Interviewer: A glutamine sits on a strand of our target, a Roadblock/LAMTOR2 domain-containing protein from Rhodobacterales, where a nanobody is modelled to dock.

The target is: MSIVEKLDSLRAAAPGCSLAAFGDLNTRLVLRTSAARPWPQERLDELCMQAARCFASADSPGVAEHFLEEGARIDQAILLEPSEVRLFLRAPEEESDLLCVVCHSVGDFERVERLARDTVRIL

The starting nanobody is: QVQLVESGGGSVQAGGSLRLSCAASGNTSRIKATGWFRQAPGKEREGVAALRKSKRSLYYADSVKGRFTVSLDNAKNTVYLQMNSLKPEDTALYYCAADRYVSSLGILRADEYSYWGQGTQVTVSA

Predicted starting complex, target first:
């Protein structure tokens, strides 16, 4: 199954999700999308930049060193807006791999978080 | 019983940066959510950023996206709020709050939190 097909499957399982995108945090590029309506490239670039900023501070040398108990780092960030929720996930094995999910309806957001986490593991 | 102490507040010019700390003490082993809230004079207290430790998840209000970042030092039981590109609108009393469990959609709602610090003042001048 292609990356686009996996993104399409995520959106099909999460009907409030208007965009699912796969990107690279190092280059800050969105590489593949599944969307209800096409997003302009400038909007996709902004989305990837937002994700990169969220994770950059969490990965600061002094701060990252102190997440000892879990042996792990922050791998999820959420922007809570009045009309939408933006979810950013980085892959556990390829930390530059980014999944972005934008939802306009969030009836069961814990389910969307679970679906997205399952998706990012198989991209 | 959990006690929260904020520090790091102060005065700064617009465009500047501040780092707030929220140190937790007492029975902290069950604390899984920490949130940062602010209240400007004449306004309601609003959630600006939060962390769910067990989910390794950060949460941000739209008003601070790209400018504020939350991080965690588990060894010190301390959650930080890094505030960059500060604006006069960011002037407020900043509080940290904590609870055993808060859902993702409730994480920036003040009524979801049981433990509160006394607050630290942030003042941003033009």
């Amino acid at each position: 199954m292609s990356i686009v097909e996996k993104l399409d499957s995520l959106r099909a399982a999460a009907p409030g999700c208007s965009l699912a995108a796969f990107g690279d945090l190092n280059t800050r590029l969105v590489l593949r999308t599944s969307a209800a309506r096409p997003w302009p490239q400038e909007r996709l670039d902004e989305l990837c930049m937002q994700a990169a900023r969220c994770f950059a501070s969490a990965d600061s040398p002094g701060v990252a060193e102190h997440f000892l108990e879990e042996g792990a780092r922050i791998d999820q960030a959420i922007l809570l807006e009045p009309s939408e929720v933006r979810l950013f996930l980085r892959a556990p094995e390829e930390e530059s791999d980014l999944l972005c999910v934008v939802c306009h309806s969030v009836g069961d957001f814990e389910r969307v978080e679970r679906l997205a986490r399952d998706t990012v593991r198989i991209l | 019983q959990v006690q929260l102490v904020e520090s790091g507040g102060g005065s700064v010019q617009a465009g500047g940066s501040l780092r707030l700390s929220c140190a937790a003490s007492g029975n902290t082993s069950r604390i899984k959510a920490t949130g940062w809230f602010r209240q400007a004079p004449g306004k309601e207290r609003e959630g600006v950023a939060a962390l769910r430790k067990s989910k390794r998840s950060l949460y941000y209000a739209d008003s601070v996206k790209g400018r504020f970042t939350v991080s965690l030092d588990n060894a010190k039981n301390t959650v930080y709020l890094q505030m960059n590109s500060l604006k006069p609108e960011d002037t407020a009393l900043y509080y940290c709050a904590a609870d055993r469990y808060v859902s993702s959609l409730g994480i920036l709602r003040a009524d979801e939190y049981s433990y509160w610090g006394q607050g630290t003042q942030v003042t941003v001048s033009a």

How do they meet?

Designer: The binder's CDR2 and adjoining framework pair backbone to backbone with that strand, from the glutamine, target Q76, to L80. CDR3 meets a target helix bearing F109, E110 and E113. Numbering runs sequentially along each chain, without an antibody scheme. Every structure and outcome here is computed, not measured in an assay.

Interviewer: Does the nanobody bind better with S57G?

Designer: No, it is predicted to be far worse. Binder S57 lies against target Q76 and hydrogen-bonds to it, while the glycine mutant has no reliable pose. Losing that side chain and loosening the backbone may both contribute.

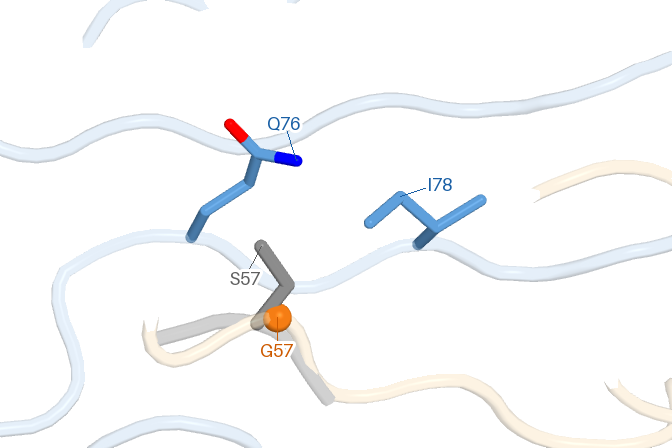
S57G is overlaid on the earlier pose, with the old side chain gray, the new residue orange, and target Q76 and I78 blue. These views use one predicted model apiece and draw its polar contacts as dashes; a bond that most other predictions lack is treated as absent in the text.

Interviewer: Is binding preserved, improved or reduced following L51V/L58V?

Designer: Greatly reduced, in the prediction. Binder L51 grazes target I74, and binder L58 rests on I74 and A77. With both shortened, no convincing complex forms, and neither substitution can be blamed alone.

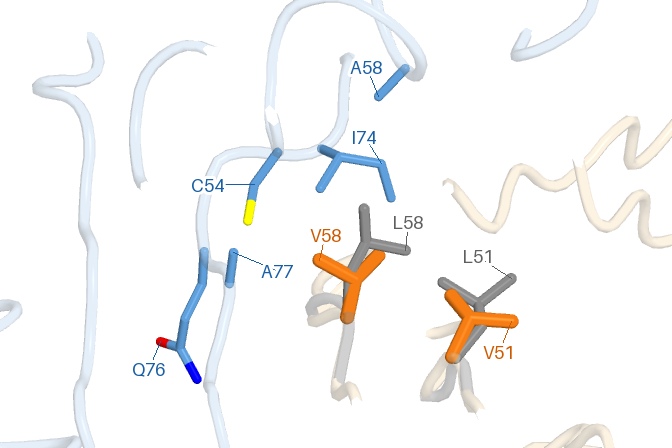
L51V/L58V is overlaid on the earlier pose near target I74 and A77.

Interviewer: What's the verdict on S103E?

Designer: Favorable: stronger predicted binding, making this mutant the incumbent, the design that further substitutions build on. Serine and glutamate both only brush target E110, so the contacts don't explain the gain.

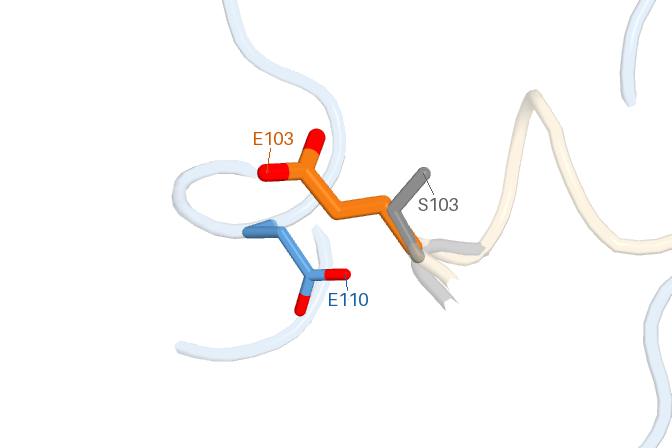
S103E is shown beside target E110.

Interviewer: What consequence does K55R/S57W have?

Designer: Modelled binding becomes far weaker. In the incumbent, binder K55 forms a salt bridge with target E110 and binder S57 bonds to Q76; the mutant cannot be placed with confidence. Tryptophan may crowd the paired strands, though its effect isn't separated from the arginine's.

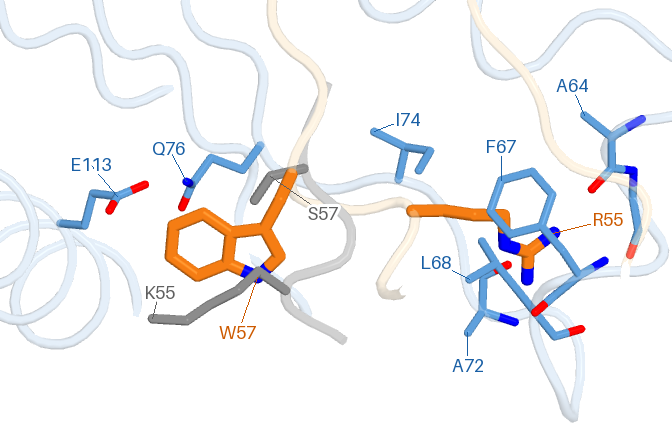
K55R/S57W is overlaid on the earlier pose near target I74, Q76 and E113.

Interviewer: Does K53S/L108F make a better binder?

Designer: Yes, better by prediction, and both substitutions carry forward. Binder K53 has no steady contact, whereas serine grazes target L68. Phenylalanine takes over leucine's contact with target L80, offering a broader hydrophobic face. Binder R56 also gains packing against target A72 and D75, and the binder's V70 backbone bonds to target S57. The credit belongs to the pair.

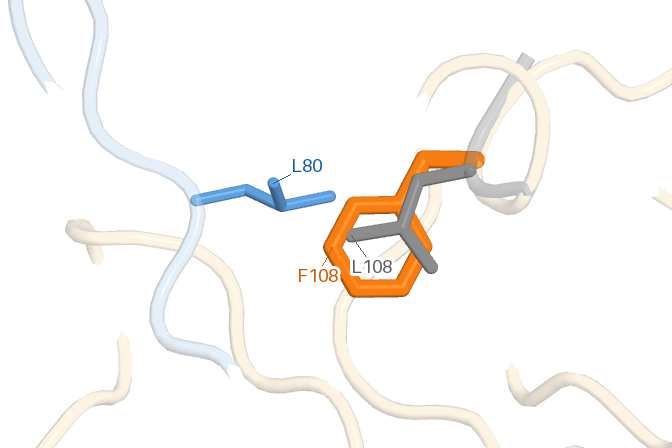
L108F is shown beside target L80.

Interviewer: Does Y101R/F108L preserve, improve or reduce binding?

Designer: Predicted binding is preserved, and the incumbent stays. Arginine loses the tyrosine's faint contact with target E110, leucine still covers target L80, and binder R56 leaves target I74. Either hydrophobic residue seems acceptable at 108, unless the two substitutions offset each other.

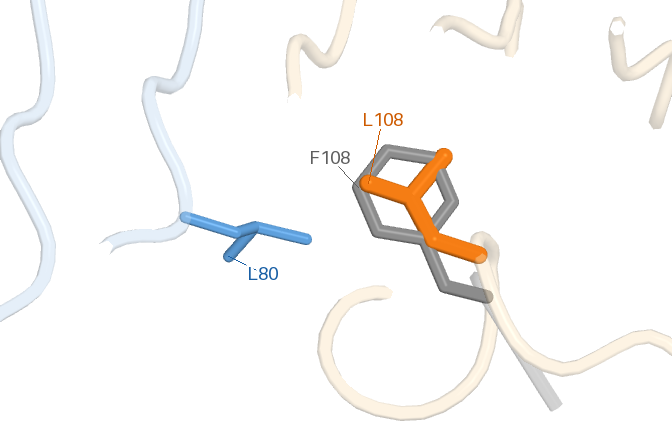
F108L appears next to target L80.

Interviewer: What's the verdict on L58V alone?

Designer: Indifferent: no real computed change, so it isn't kept. Valine retains the packing against target I74 and A77 and the backbone bonds to Q76 and I78. That casts suspicion on L51V, or the combination, in the earlier double mutant, although the background differs.

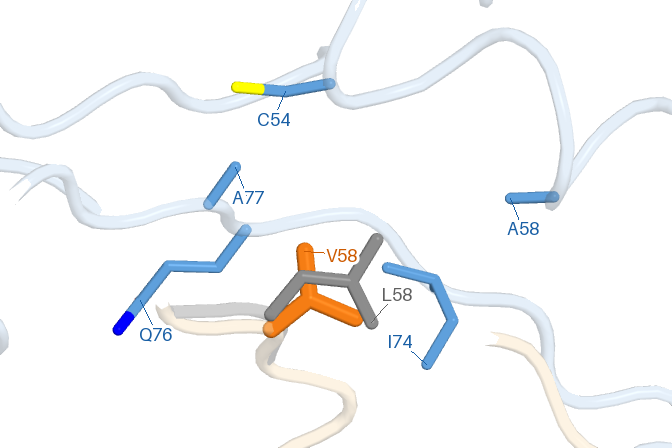
L58V is shown among target I74, Q76 and A77.

Interviewer: What does S57P do to binding?

Designer: It becomes far weaker in the model, with no dependable pose. Proline lacks serine's hydroxyl for bonding to target Q76, and its ring probably distorts a stretch of backbone that pairs with the target.

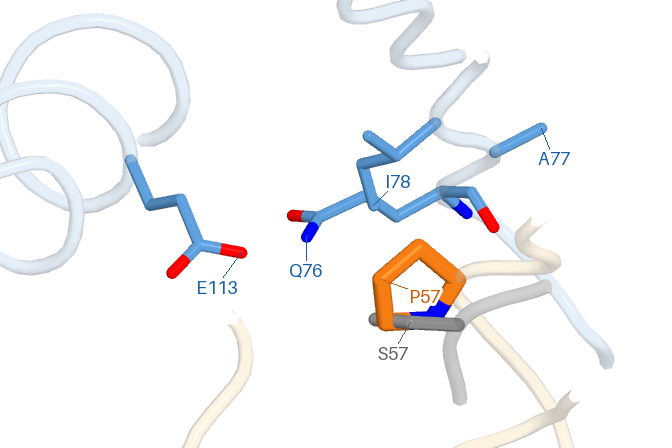
S57P is overlaid on the earlier pose near target Q76, A77 and I78.

Interviewer: Is binding better with I107Y?

Designer: No, the prediction is far worse. Binder I107 only skims target L80, yet tyrosine leaves no credible docking. So slight a contact doesn't explain the loss; perhaps the larger ring disturbs the shape of CDR3.

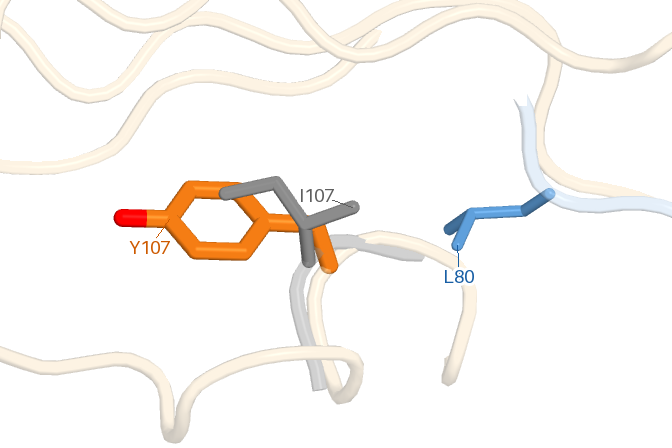
I107Y is shown beside target L80.

Interviewer: Is binding preserved, improved or reduced after Y59N?

Designer: Reduced, as modelled. Asparagine still touches target I78, but a small polar group presumably covers that hydrophobic side chain less well than an aromatic ring. Binder R56 also loses target A72. New hydrogen bonds, from binder N74 to the target's F67 backbone and from binder Y101 to target E110, don't make up the difference.

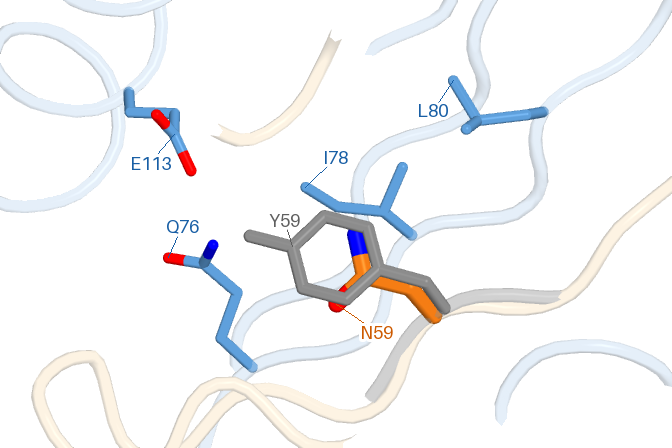
Y59N appears with target Q76, I78 and L80.

Interviewer: What's the verdict on S57R?

Designer: Unfavorable: far weaker predicted binding. Serine's close fit against target Q76 gives way to no trustworthy pose, even with target glutamates nearby. Alongside glycine and proline, this suggests the position needs a small hydrogen-bonding side chain on a regular strand backbone.

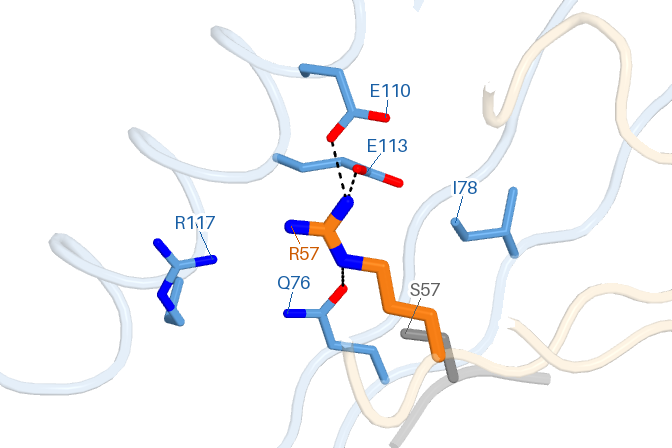
S57R is shown with target Q76, E110, E113 and R117.

Interviewer: What consequence does L58I have?

Designer: Essentially none is predicted, so the incumbent stands. Isoleucine keeps the backbone bonds and the contacts with target I74 and A77, and also reaches target C54 without evident benefit. This patch seems to accept several aliphatic shapes.

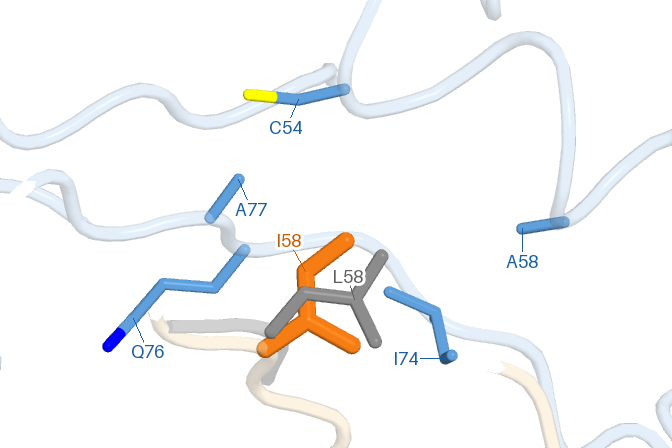
L58I is shown among target C54, I74 and A77.

Interviewer: Does the nanobody bind better with S104R/F108L?

Designer: No, it is expected to be far worse, and its placement becomes uncertain. In the incumbent, binder S104 nestles against target F109 and hydrogen-bonds to E113, while binder F108 covers target L80. Leucine at 108 is tolerated alongside Y101R, so arginine crowding the helix is the likelier cause, though it isn't isolated.

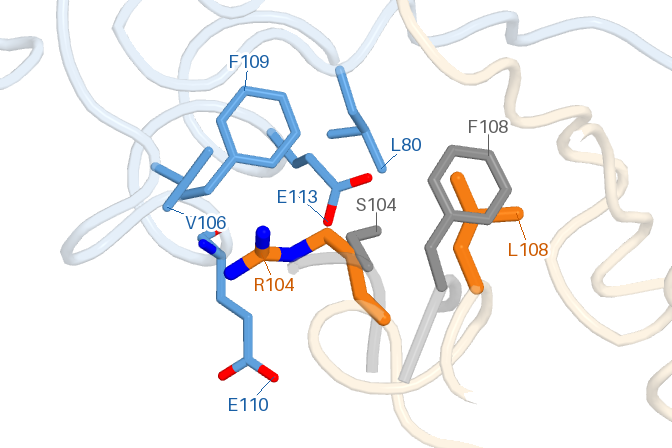
S104R/F108L appears with target L80, F109 and E113.

Interviewer: Does L51N preserve, improve or reduce binding?

Designer: It reduces computed binding. The leucine's light touch on target I74 disappears, as do binder R56's contact with I74 and binder V70's backbone bond to target S57. Leucine may support the binder's strands from behind in a way that polar asparagine cannot.

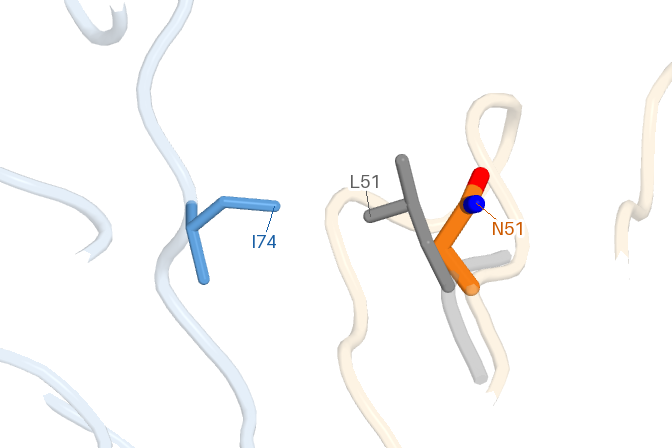
L51N is shown near target I74.

Interviewer: What's the verdict on L58V/E103K?

Designer: Favorable: stronger modelled binding, and this becomes the incumbent. Valine keeps leucine's contacts, though binder V70 loses its bond to target S57. Binder E103 sits near the like charge of target E110, whereas lysine lies against that residue. Since L58V alone is neutral on the same background, lysine probably supplies the gain. Relief of repulsion is plausible, but glutamate outperforms serine here, so charge cannot be the whole explanation.

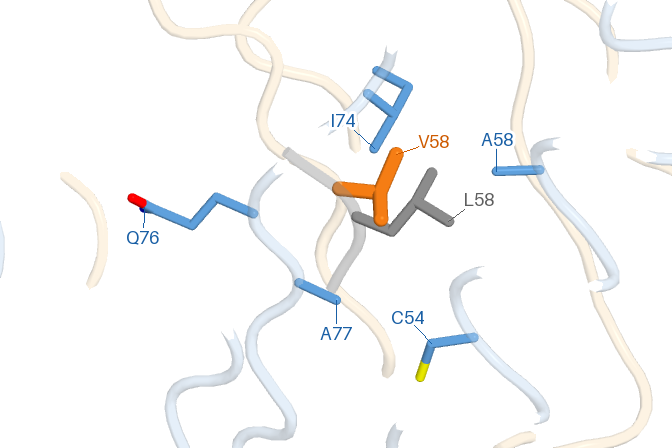
L58V appears with target C54, I74 and A77.

Interviewer: What follows from S53I?

Designer: Predicted binding becomes weaker, so serine stays. Serine merely grazes target L68, while isoleucine settles against both F67 and L68. The added hydrophobic contact looks attractive and doesn't account for the loss.

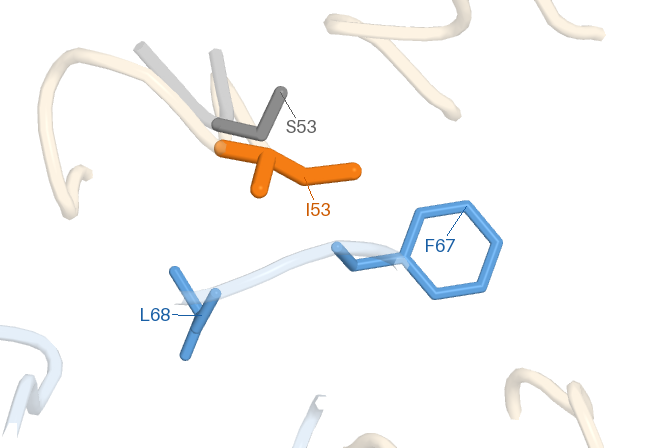
S53I is shown beside target F67 and L68.

Interviewer: Is binding better with Y101E?

Designer: Yes, it is predicted to be better, and the substitution is kept. Neither residue holds a steady contact with the target, so any explanation, such as a shift in the shape of CDR3, is conjecture.

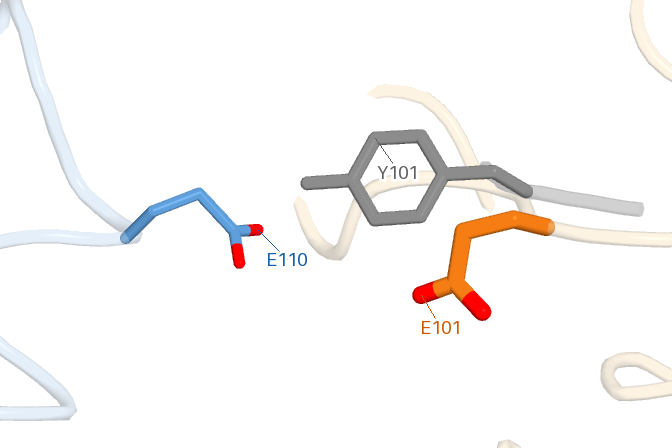
Y101E is shown with target E110.

Interviewer: Which design comes out best overall?

Designer: That mutant, which carries K53S/L58V/Y101E/S103K/L108F relative to the start. It has a confidently modelled interface and far better predicted binding than the starting nanobody.

Its sequence is: QVQLVESGGGSVQAGGSLRLSCAASGNTSRIKATGWFRQAPGKEREGVAALRSSKRSVYYADSVKGRFTVSLDNAKNTVYLQMNSLKPEDTALYYCAADREVKSLGIFRADEYSYWGQGTQVTVSA

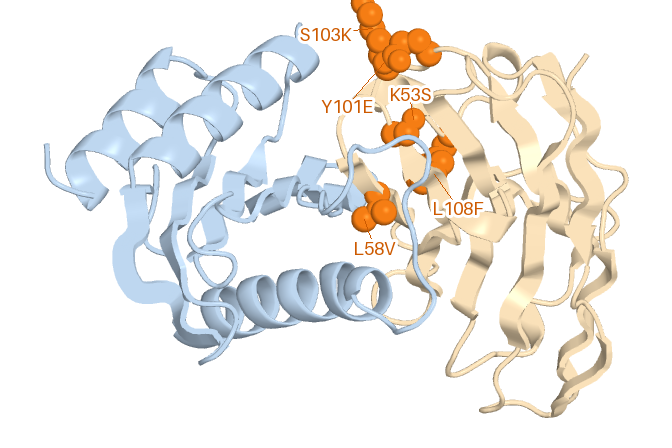
The whole final complex has the target in pale blue and the binder in pale orange, with side chains that differ from the start as orange spheres.

Interviewer: What does this target want from a binder?

Designer: The predictions favor a strand, within binder positions 56 to 62, that pairs with the target's backbone from D75 to L80. Along it they favor serine at 57 for target Q76, leucine, valine or isoleucine at 58 for I74 and A77, and tyrosine over asparagine at 59 for I78. Binder Y60 covers target C54 and L79, and binder R56 and K65 form salt bridges with target D75 and E81, though no mutant tests those three.

At the target's helix, binder R52 pairs with E110 and E113, and the favored CDR3 has lysine at 103, a small serine at 104 and leucine at 105 against target F109. A hydrophobic residue at binder 108 covers target L80. At the binder's margins, the predictions prefer L51, S53, E101 and I107, despite little direct contact.

They disfavor glycine, proline or bulk at binder 57, asparagine at 51, isoleucine at 53, tyrosine at 107 and probably arginine at 104. Extra contacts alone are no assurance of stronger predicted binding.